# Mutations in a minibinder designed against a MaoC-like protein

The target is a MaoC-like domain-containing protein from Bacillota, possibly a single domain of it.

Target sequence: MYFEEFEVGQKFQLKTITLTEKEIYEFAEKFDPQPIHIDEEFSKRSIFNGIIASGFHTMSAVWGQWIRANKFGTEIIGGIGLDYMTWKSPVRPNEQLQTIVEVVEKIPSSKGGRGILVLKFTVMNPIEQVVLDTQARVIIKSKI

Starting minibinder: SKYSPEEQARMEAFAKARRFYNTLIQNAKEDGKPLTPEVMAEINAKVVEALRQLFKQLGGNDDEGFAAFVAGFFRLLQ

Predicted starting complex, target first:
């Protein structure tokens, strides 16, 4: 889809994702080696009462699922960044994560040929507790 | 009021579980999976686990109460 084919207020519900305990360990060992993500015994004694995923892992997996939904096709140019990222509730192994992506703003380029989409991601567990709330900016090709 | 606060909270919990059930059905359709008894058993097992969490949020703490809660959900799901 080109820039013009997205509308402000448009929502996409993604196919759910899960993070297995093995995946949580492998990600956190490399990228976020806090004991709450890698040490079963420590995590059982923590306030979380078990292993939880790194918030960065949740973000990475959700972004990957969004890209696999392939709404941009080959018209995506690249990501610019995040306006914010908030981890509101823990993510536990094998939880089915439900994601809504909303187009909250469209910013056309003064030069033409591209625009910026501002995308809000709301990620919830099976009982609709929010685990991730984040807003991303991407550059996408424009027909104009 | 037609419904007590407890009945309203139960209805809200069932609405969440129904939305989650519908999401898992849609996942299977997007994967091209037929809704075989095996696929439905997997979906139902995940919904039962969500219902367990919702039952606890409502203050439920007993096996008989949970069994009735689950049976009530699936009866209304049709």
């Amino acid at each position: 889809m080109y820039f013009e084919e997205f509308e402000v207020g448009q929502k996409f519900q993604l196919k759910t994702i899960t993070l297995t305990e093995k995946e949580i360990y492998e990600f956190a060992e490399k990228f976020d080696p806090q004991p709450i993500h890698i040490d079963e015994e420590f995590s059982k004694r923590s306030i979380f009462n078990g292993i939880i995923a790194s918030g960065f892992h949740t973000m990475s997996a959700v972004w990957g699922q969004w890209i696999r939904a392939n709404k941009f096709g080959t018209e995506i140019i690249g990501g610019i960044g995040l306006d914010y990222m908030t981890w509101k509730s823990p993510v536990r192994p094998n939880e089915q994560l439900q994601t809504i992506v909303e187009v909250v703003e469209k910013i056309p380029s003064s030069k033409g040929g591209r625009g910026i989409l501002v995308l809000k991601f709301t990620v919830m567990n099976p009982i609709e507790q929010v685990v991730l709330d984040t807003q991303a900016r991407v550059i996408i090709k424009s027909k104009i | 009021s037609k419904y007590s606060p407890e009945e309203q909270a139960r209805m809200e919990a069932f609405a969440k579980a129904r939305r989650f059930y519908n999401t898992l059905i849609q996942n299977a359709k997007e994967d091209g999976k037929p809704l075989t008894p095996e696929v439905m058993a997997e979906i139902n097992a995940k919904v039962v686990e969500a219902l367990r969490q919702l039952f606890k949020q409502l203050g439920g703490n007993d096996d008989e109460g949970f069994a009735a809660f689950v049976a009530g959900f699936f009866r209304l799901l049709q």

All structures and binding effects here are computed rather than measured, and they may be mistaken.

1. For K46P/Q53R, the model expects binding to rise over the starting design. On the binder's second helix, Q53 only packs against target I127, whereas R53 keeps that contact and forms a salt bridge with target E95. P46 gives up the lysine's steady contact with target Q96, and binder N27 stops packing against target T16. The new charge pair is the likeliest source of the gain, although neither mutation is tested alone. This candidate becomes the reference, the best design so far and the basis for further mutations.

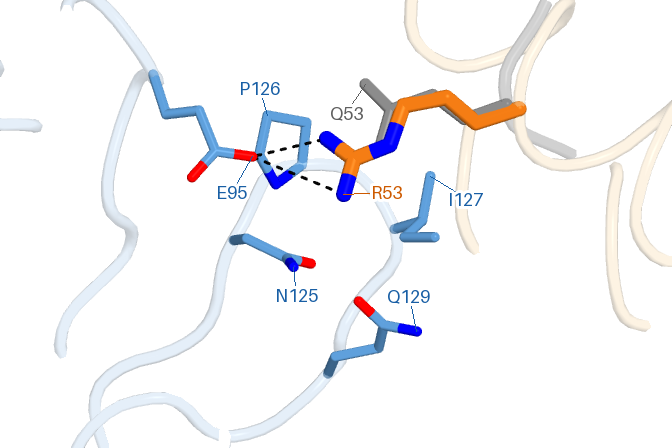
Q53R beside target E95, P126 and I127, with the old side chain in gray, the new one in orange and target residues in blue. Throughout, dashed lines are the polar contacts of just the one model drawn; a bond that most other predictions lack is treated as absent in the text.

2. The predicted effect of T23L/D31E/V48T/G72A is to leave target engagement comparable to that of the reference. On the first helix, L23 trades the threonine's hydrogen bonds to target Q13 and Q98 for packing against those residues and target T16. E31 preserves the salt bridge to target K15 and also packs against it, while positions 48 and 72 make no lasting contact. Nonpolar packing may compensate for the lost hydrogen bonds. The reference is unchanged.

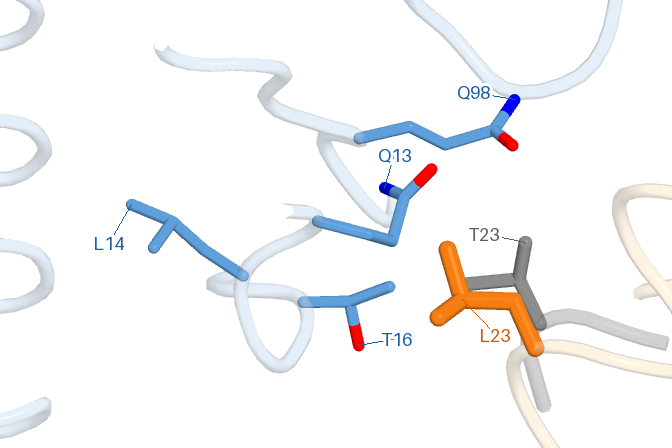
T23L among target Q13, T16 and Q98.

3. K16Y/F20I gives a much worse predicted binder. In the reference, these first-helix residues cover adjoining parts of the target: K16 lies against target E128, and F20 against target Q96, Q98 and P126. The candidate has no reliable docked structure, so its contacts are unknown. Losing a positive charge beside a glutamate could be responsible, as could replacing a broad ring with a smaller, branched side chain.

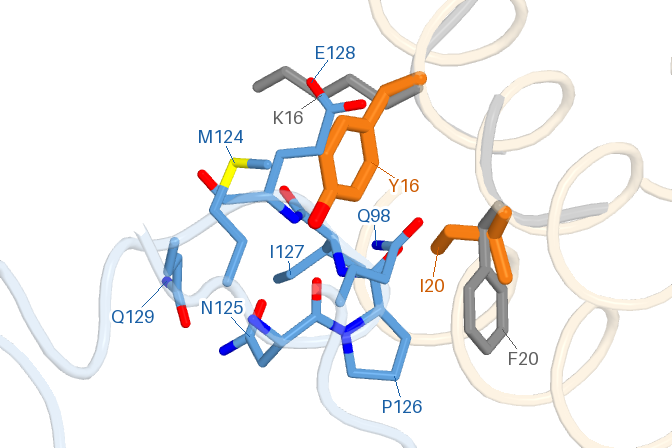
K16Y/F20I laid onto the reference pose, near target Q98, P126 and E128.

4. With L24F/D31S in place, the target is predicted to be engaged far less well than by the reference. Binder L24 ordinarily rests on target Q96, and binder D31 pairs with target K15. The model cannot place the candidate with confidence. Serine cannot form that salt bridge, and phenylalanine may be too bulky for the leucine's site, but the two effects cannot be separated.

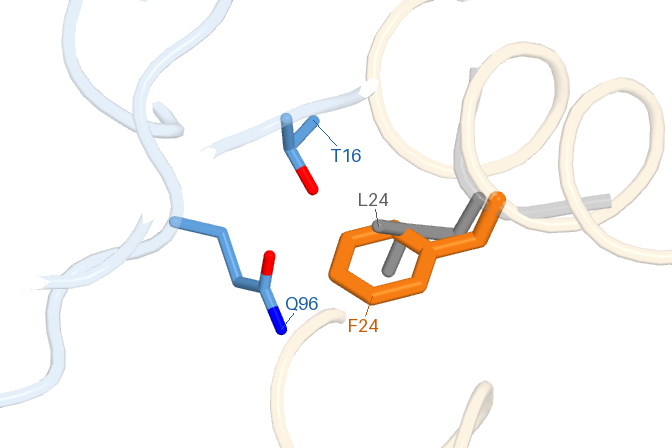
L24F laid onto the reference pose, beside target T16 and Q96.

5. Relative to the reference, F20Y/D31W/A50I/R53N makes a far poorer predicted binder. No dependable arrangement of the complex emerges. The mutations remove the charges that pair with target K15 and E95, and they enlarge binder F20 and A50, both of which touch target P126. Lost charge pairing and crowding around the proline are both plausible causes.

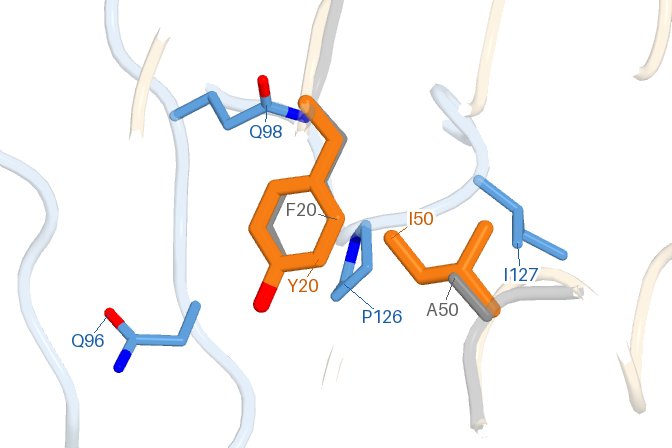
F20Y/A50I laid onto the reference pose, near target Q96, Q98, P126 and I127.

6. For F20Y/N27H/E30R/L54N, the model expects binding to fall sharply. In the reference, binder N27 hydrogen-bonds to target T16 and packs against target K15, which binder E30 only grazes. Binder L54 lies against target I127. The candidate's placement is uncertain, but it puts a positive charge near a lysine and a polar amide at a hydrophobic contact. It also repeats the hydroxyl added to the ring at position 20, and any of these changes could be costly.

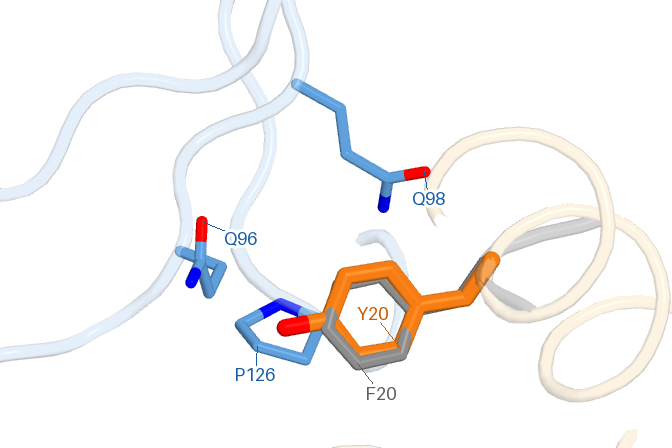
F20Y laid onto the reference pose, facing target Q96, Q98 and P126.

7. The computed effect of K16R/L54V is a large reduction in target engagement. R16 still packs against target E128 and adds a hydrogen bond to the backbone of target I127, while V54 still touches that isoleucine. These contacts do not explain the loss. Valine is shorter than leucine and less favorable in a helix, which may matter, but evidently conservative substitutions and an added hydrogen bond do not guarantee a better prediction.

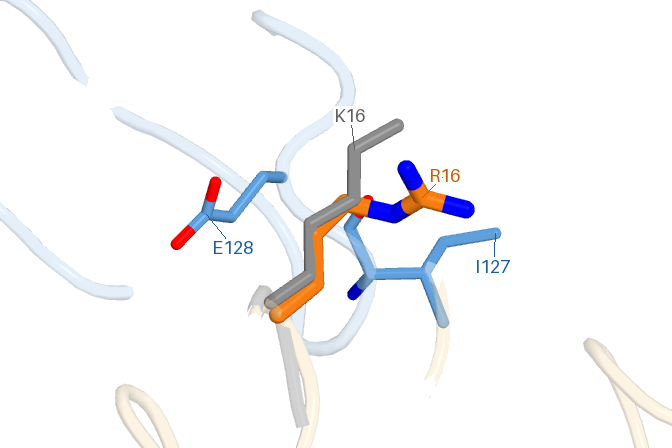
K16R beside target I127 and E128.

8. F20S/T23H/L24S/A50F yields a much weaker predicted binder. The serines strip away the nonpolar side chains that meet target Q96, Q98 and P126. Histidine replaces the threonine that hydrogen-bonds to target Q13 and Q98, and a large ring replaces the alanine beside target P126. With no trustworthy model of the complex, the loss of hydrophobic surface on the first helix is a reasonable but unproven explanation.

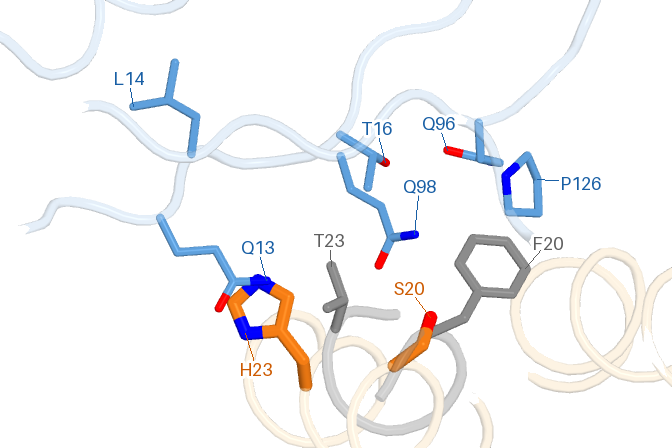
F20S/T23H laid onto the reference pose, near target Q13, Q96, Q98 and P126.

9. With T23L/Q26R/N27D/V48T in place, the target is predicted to be engaged better than by the reference. Binder Q26 has no stable contact, but R26 packs against target Q13 and hydrogen-bonds to its backbone. D27 keeps the asparagine's contacts with target K15 and T16 and also bonds to the T16 backbone, its negative charge perhaps suiting the nearby lysine. L23 again packs against target Q13, T16 and Q98, and T48 stays out of contact. Since T23L and V48T also appear in the neutral candidate 2, the gain may come from positions 26 and 27, although neither is isolated. All four mutations are carried forward in the new reference, where binder P46 also touches target Q96.

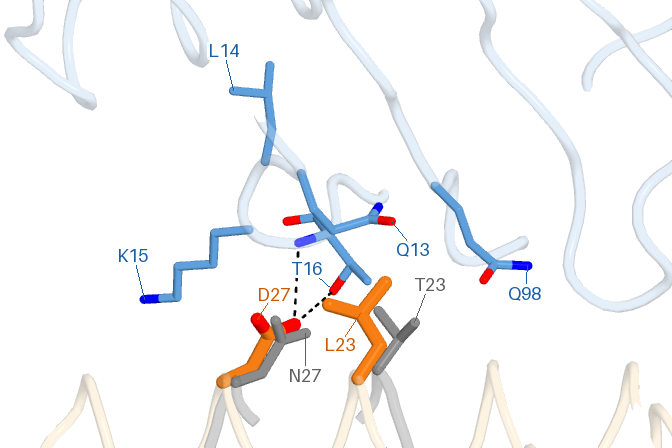
T23L/N27D beside target Q13, K15, T16 and Q98.

10. Relative to the new reference, F20L/P46M/R53Y/Q57N makes a far poorer predicted binder. L20 retains target Q96 and Q98 but no longer reaches target P126. Y53 merely packs against target E95, losing both the salt bridge and the contact with target I127. M46 touches target Q96 as the proline does, and N57 packs against target I127, which the glutamine only brushes. Binder K16 gains contacts with target I127, and binder L24 with target T16. These additions apparently fail to offset the losses at positions 20 and 53.

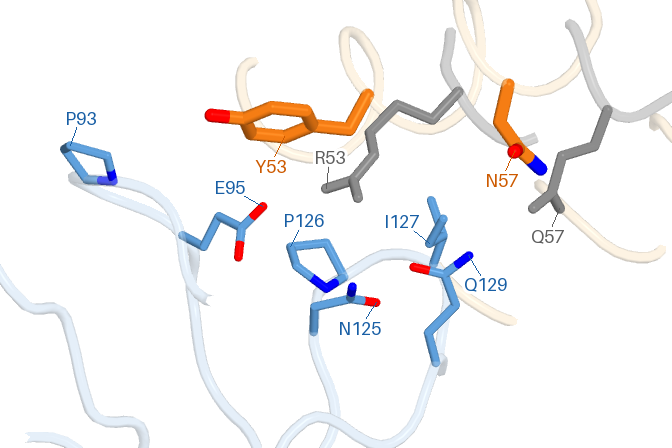
R53Y/Q57N near target E95, I127 and Q129.

11. For N22W/R26K/D27R/P46L, the model expects binding to drop steeply. It finds no convincing pose. Binder N22 has no regular target contact to lose, and P46L alters a residue resting on target Q96. The other mutations replace the side chains that bond to the backbone at target Q13 and T16. D27R is a natural suspect, because it exchanges a hydrogen-bond acceptor for a long, positively charged donor beside target K15.

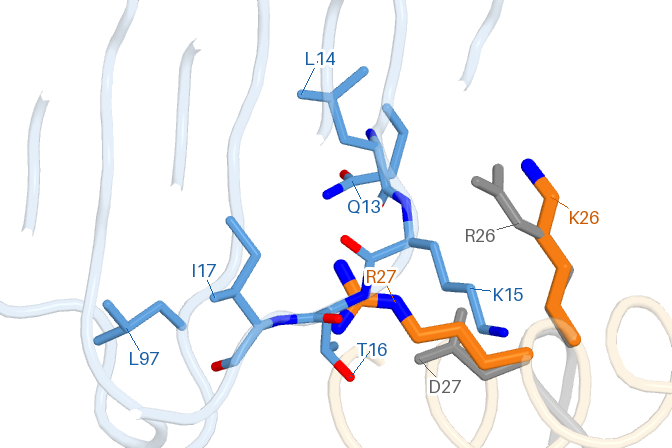
D27R/R26K laid onto the reference pose, near target Q13, K15 and T16.

12. The predicted effect of S4T/R26K/P46L/R53Q is reduced target engagement. K26 makes only a glancing contact with target Q13 and lacks the arginine's backbone hydrogen bond. Q53 keeps target I127 but loses the salt bridge to target E95. L46 still meets target Q96, and T4, in a loop, makes no contact. The result is consistent with a useful role for both arginines, without apportioning it. The loss is milder than in candidate 11, which shares R26K/P46L, suggesting that N22W or D27R adds a penalty there.

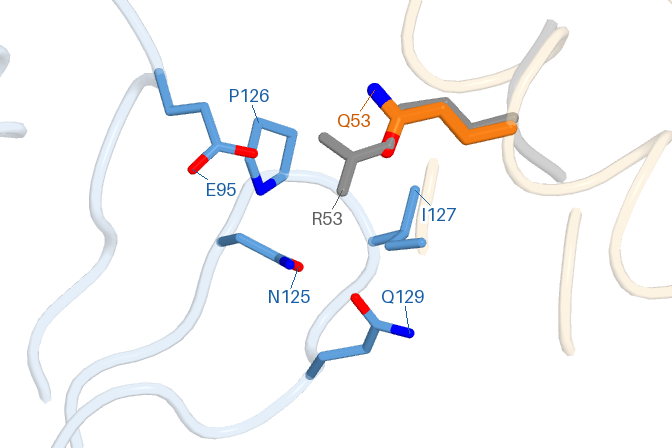
R53Q beside target E95 and I127.

13. P34E/N44D produces no appreciable change in predicted binding. Binder position 34 lies in a loop and position 44 in the second helix, and neither contacts the target steadily before or after mutation. The added negative charges presumably have little to interact with, and the reference is retained.

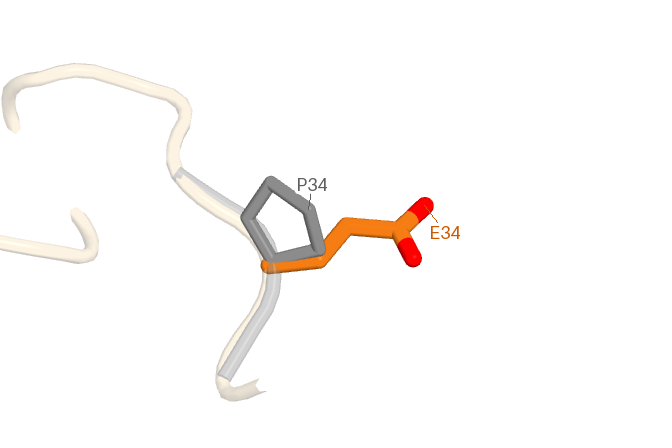
P34E, with no target residue close enough to be drawn.

14. With R19K/L24W in place, predicted engagement is far worse than for the reference. Binder R19 normally forms a salt bridge with target E128, and binder L24 packs against target Q96. The candidate cannot be positioned reliably. Lysine keeps the charge but has less reach and different hydrogen-bonding geometry, while tryptophan is much larger than leucine. Together with candidates 4 and 8, this suggests that position 24 needs a medium-sized nonpolar residue, though it is never mutated alone.

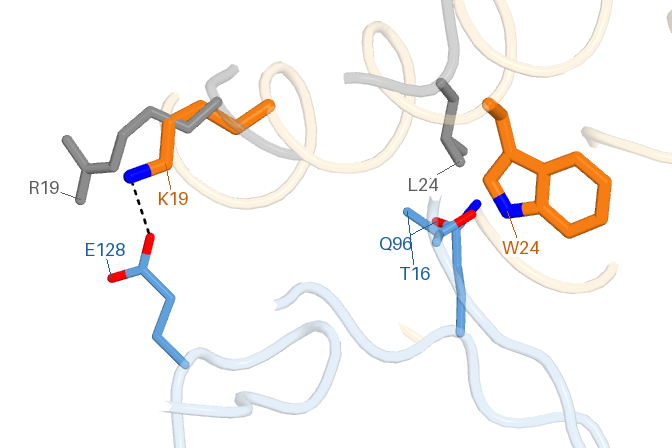
L24W/R19K near target T16, Q96 and E128.

15. Relative to the reference, K16H/R19A/F20Y/L54F makes a much poorer predicted binder. Its binding mode is unresolved. The mutations remove the lysine and arginine flanking target E128, add a hydroxyl to the ring facing target Q96, Q98 and P126, and enlarge the residue against target I127. Each candidate containing F20Y shows a large predicted loss, but each also disturbs other contacts, so the tyrosine cannot be singled out.

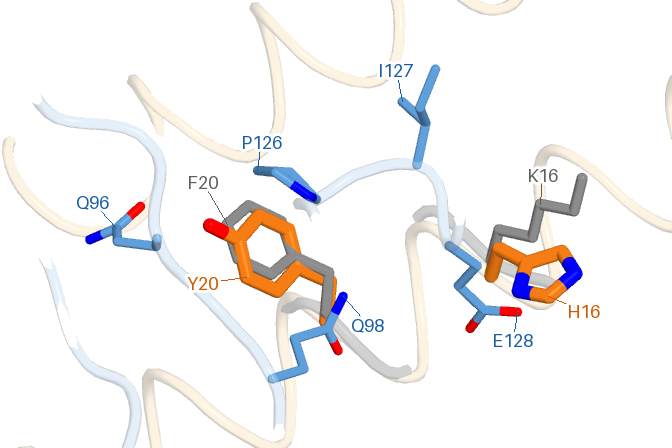
F20Y/K16H laid onto the reference pose, near target Q96, Q98, P126 and E128.

16. For N44D/A68L, the model expects binding to fall. Neither binder position has a steady target contact in either design, so the contacts offer no explanation. N44D is tolerated alongside P34E in candidate 13, which points tentatively to A68L. A larger residue in the third helix might disturb the binder's own packing.

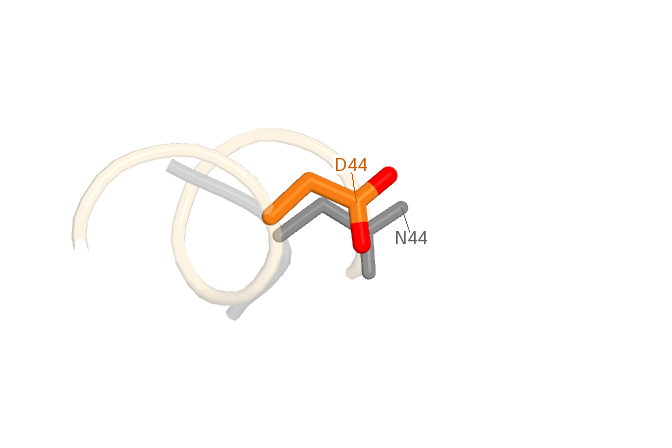
N44D, with no target residue near enough to be shown.

The best design overall is candidate 9, which differs from the start by T23L/Q26R/N27D/K46P/V48T/Q53R. It is predicted to bind far better than the starting design, and its interface is modelled with confidence.

Final minibinder: SKYSPEEQARMEAFAKARRFYNLLIRDAKEDGKPLTPEVMAEINAPVTEALRRLFKQLGGNDDEGFAAFVAGFFRLLQ

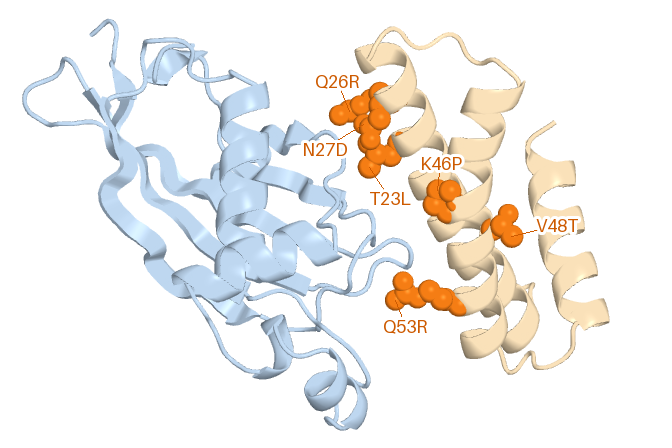
The final complex, with the target in pale blue, the binder in pale orange and side chains that differ from the start as orange spheres.

The predictions favor a binder that combines nonpolar packing with well-matched charges and hydrogen bonds, although the role of each residue is inferred from grouped mutations. The packing comes from phenylalanine at binder position 20, against target Q96, Q98 and P126, and from leucines at 24 and 54, against target Q96 and I127. Position 23 appears to accept either leucine or threonine, and the proline at 46 has no demonstrated benefit of its own.

Among the polar contacts, the predictions favor arginine at binder position 53 for target E95, arginine at 26 for the backbone of target Q13, and a short hydrogen-bond acceptor such as aspartate at 27 for target T16. They also favor keeping binder K16 and R19 beside target E128, and an acidic residue at 31 opposite target K15. They argue against changing the size or polarity of binder residues 20, 24 and 54, removing the salt bridges, or placing positive charge near target K15. Added bulk away from the interface, as at binder position 68, may also be best avoided.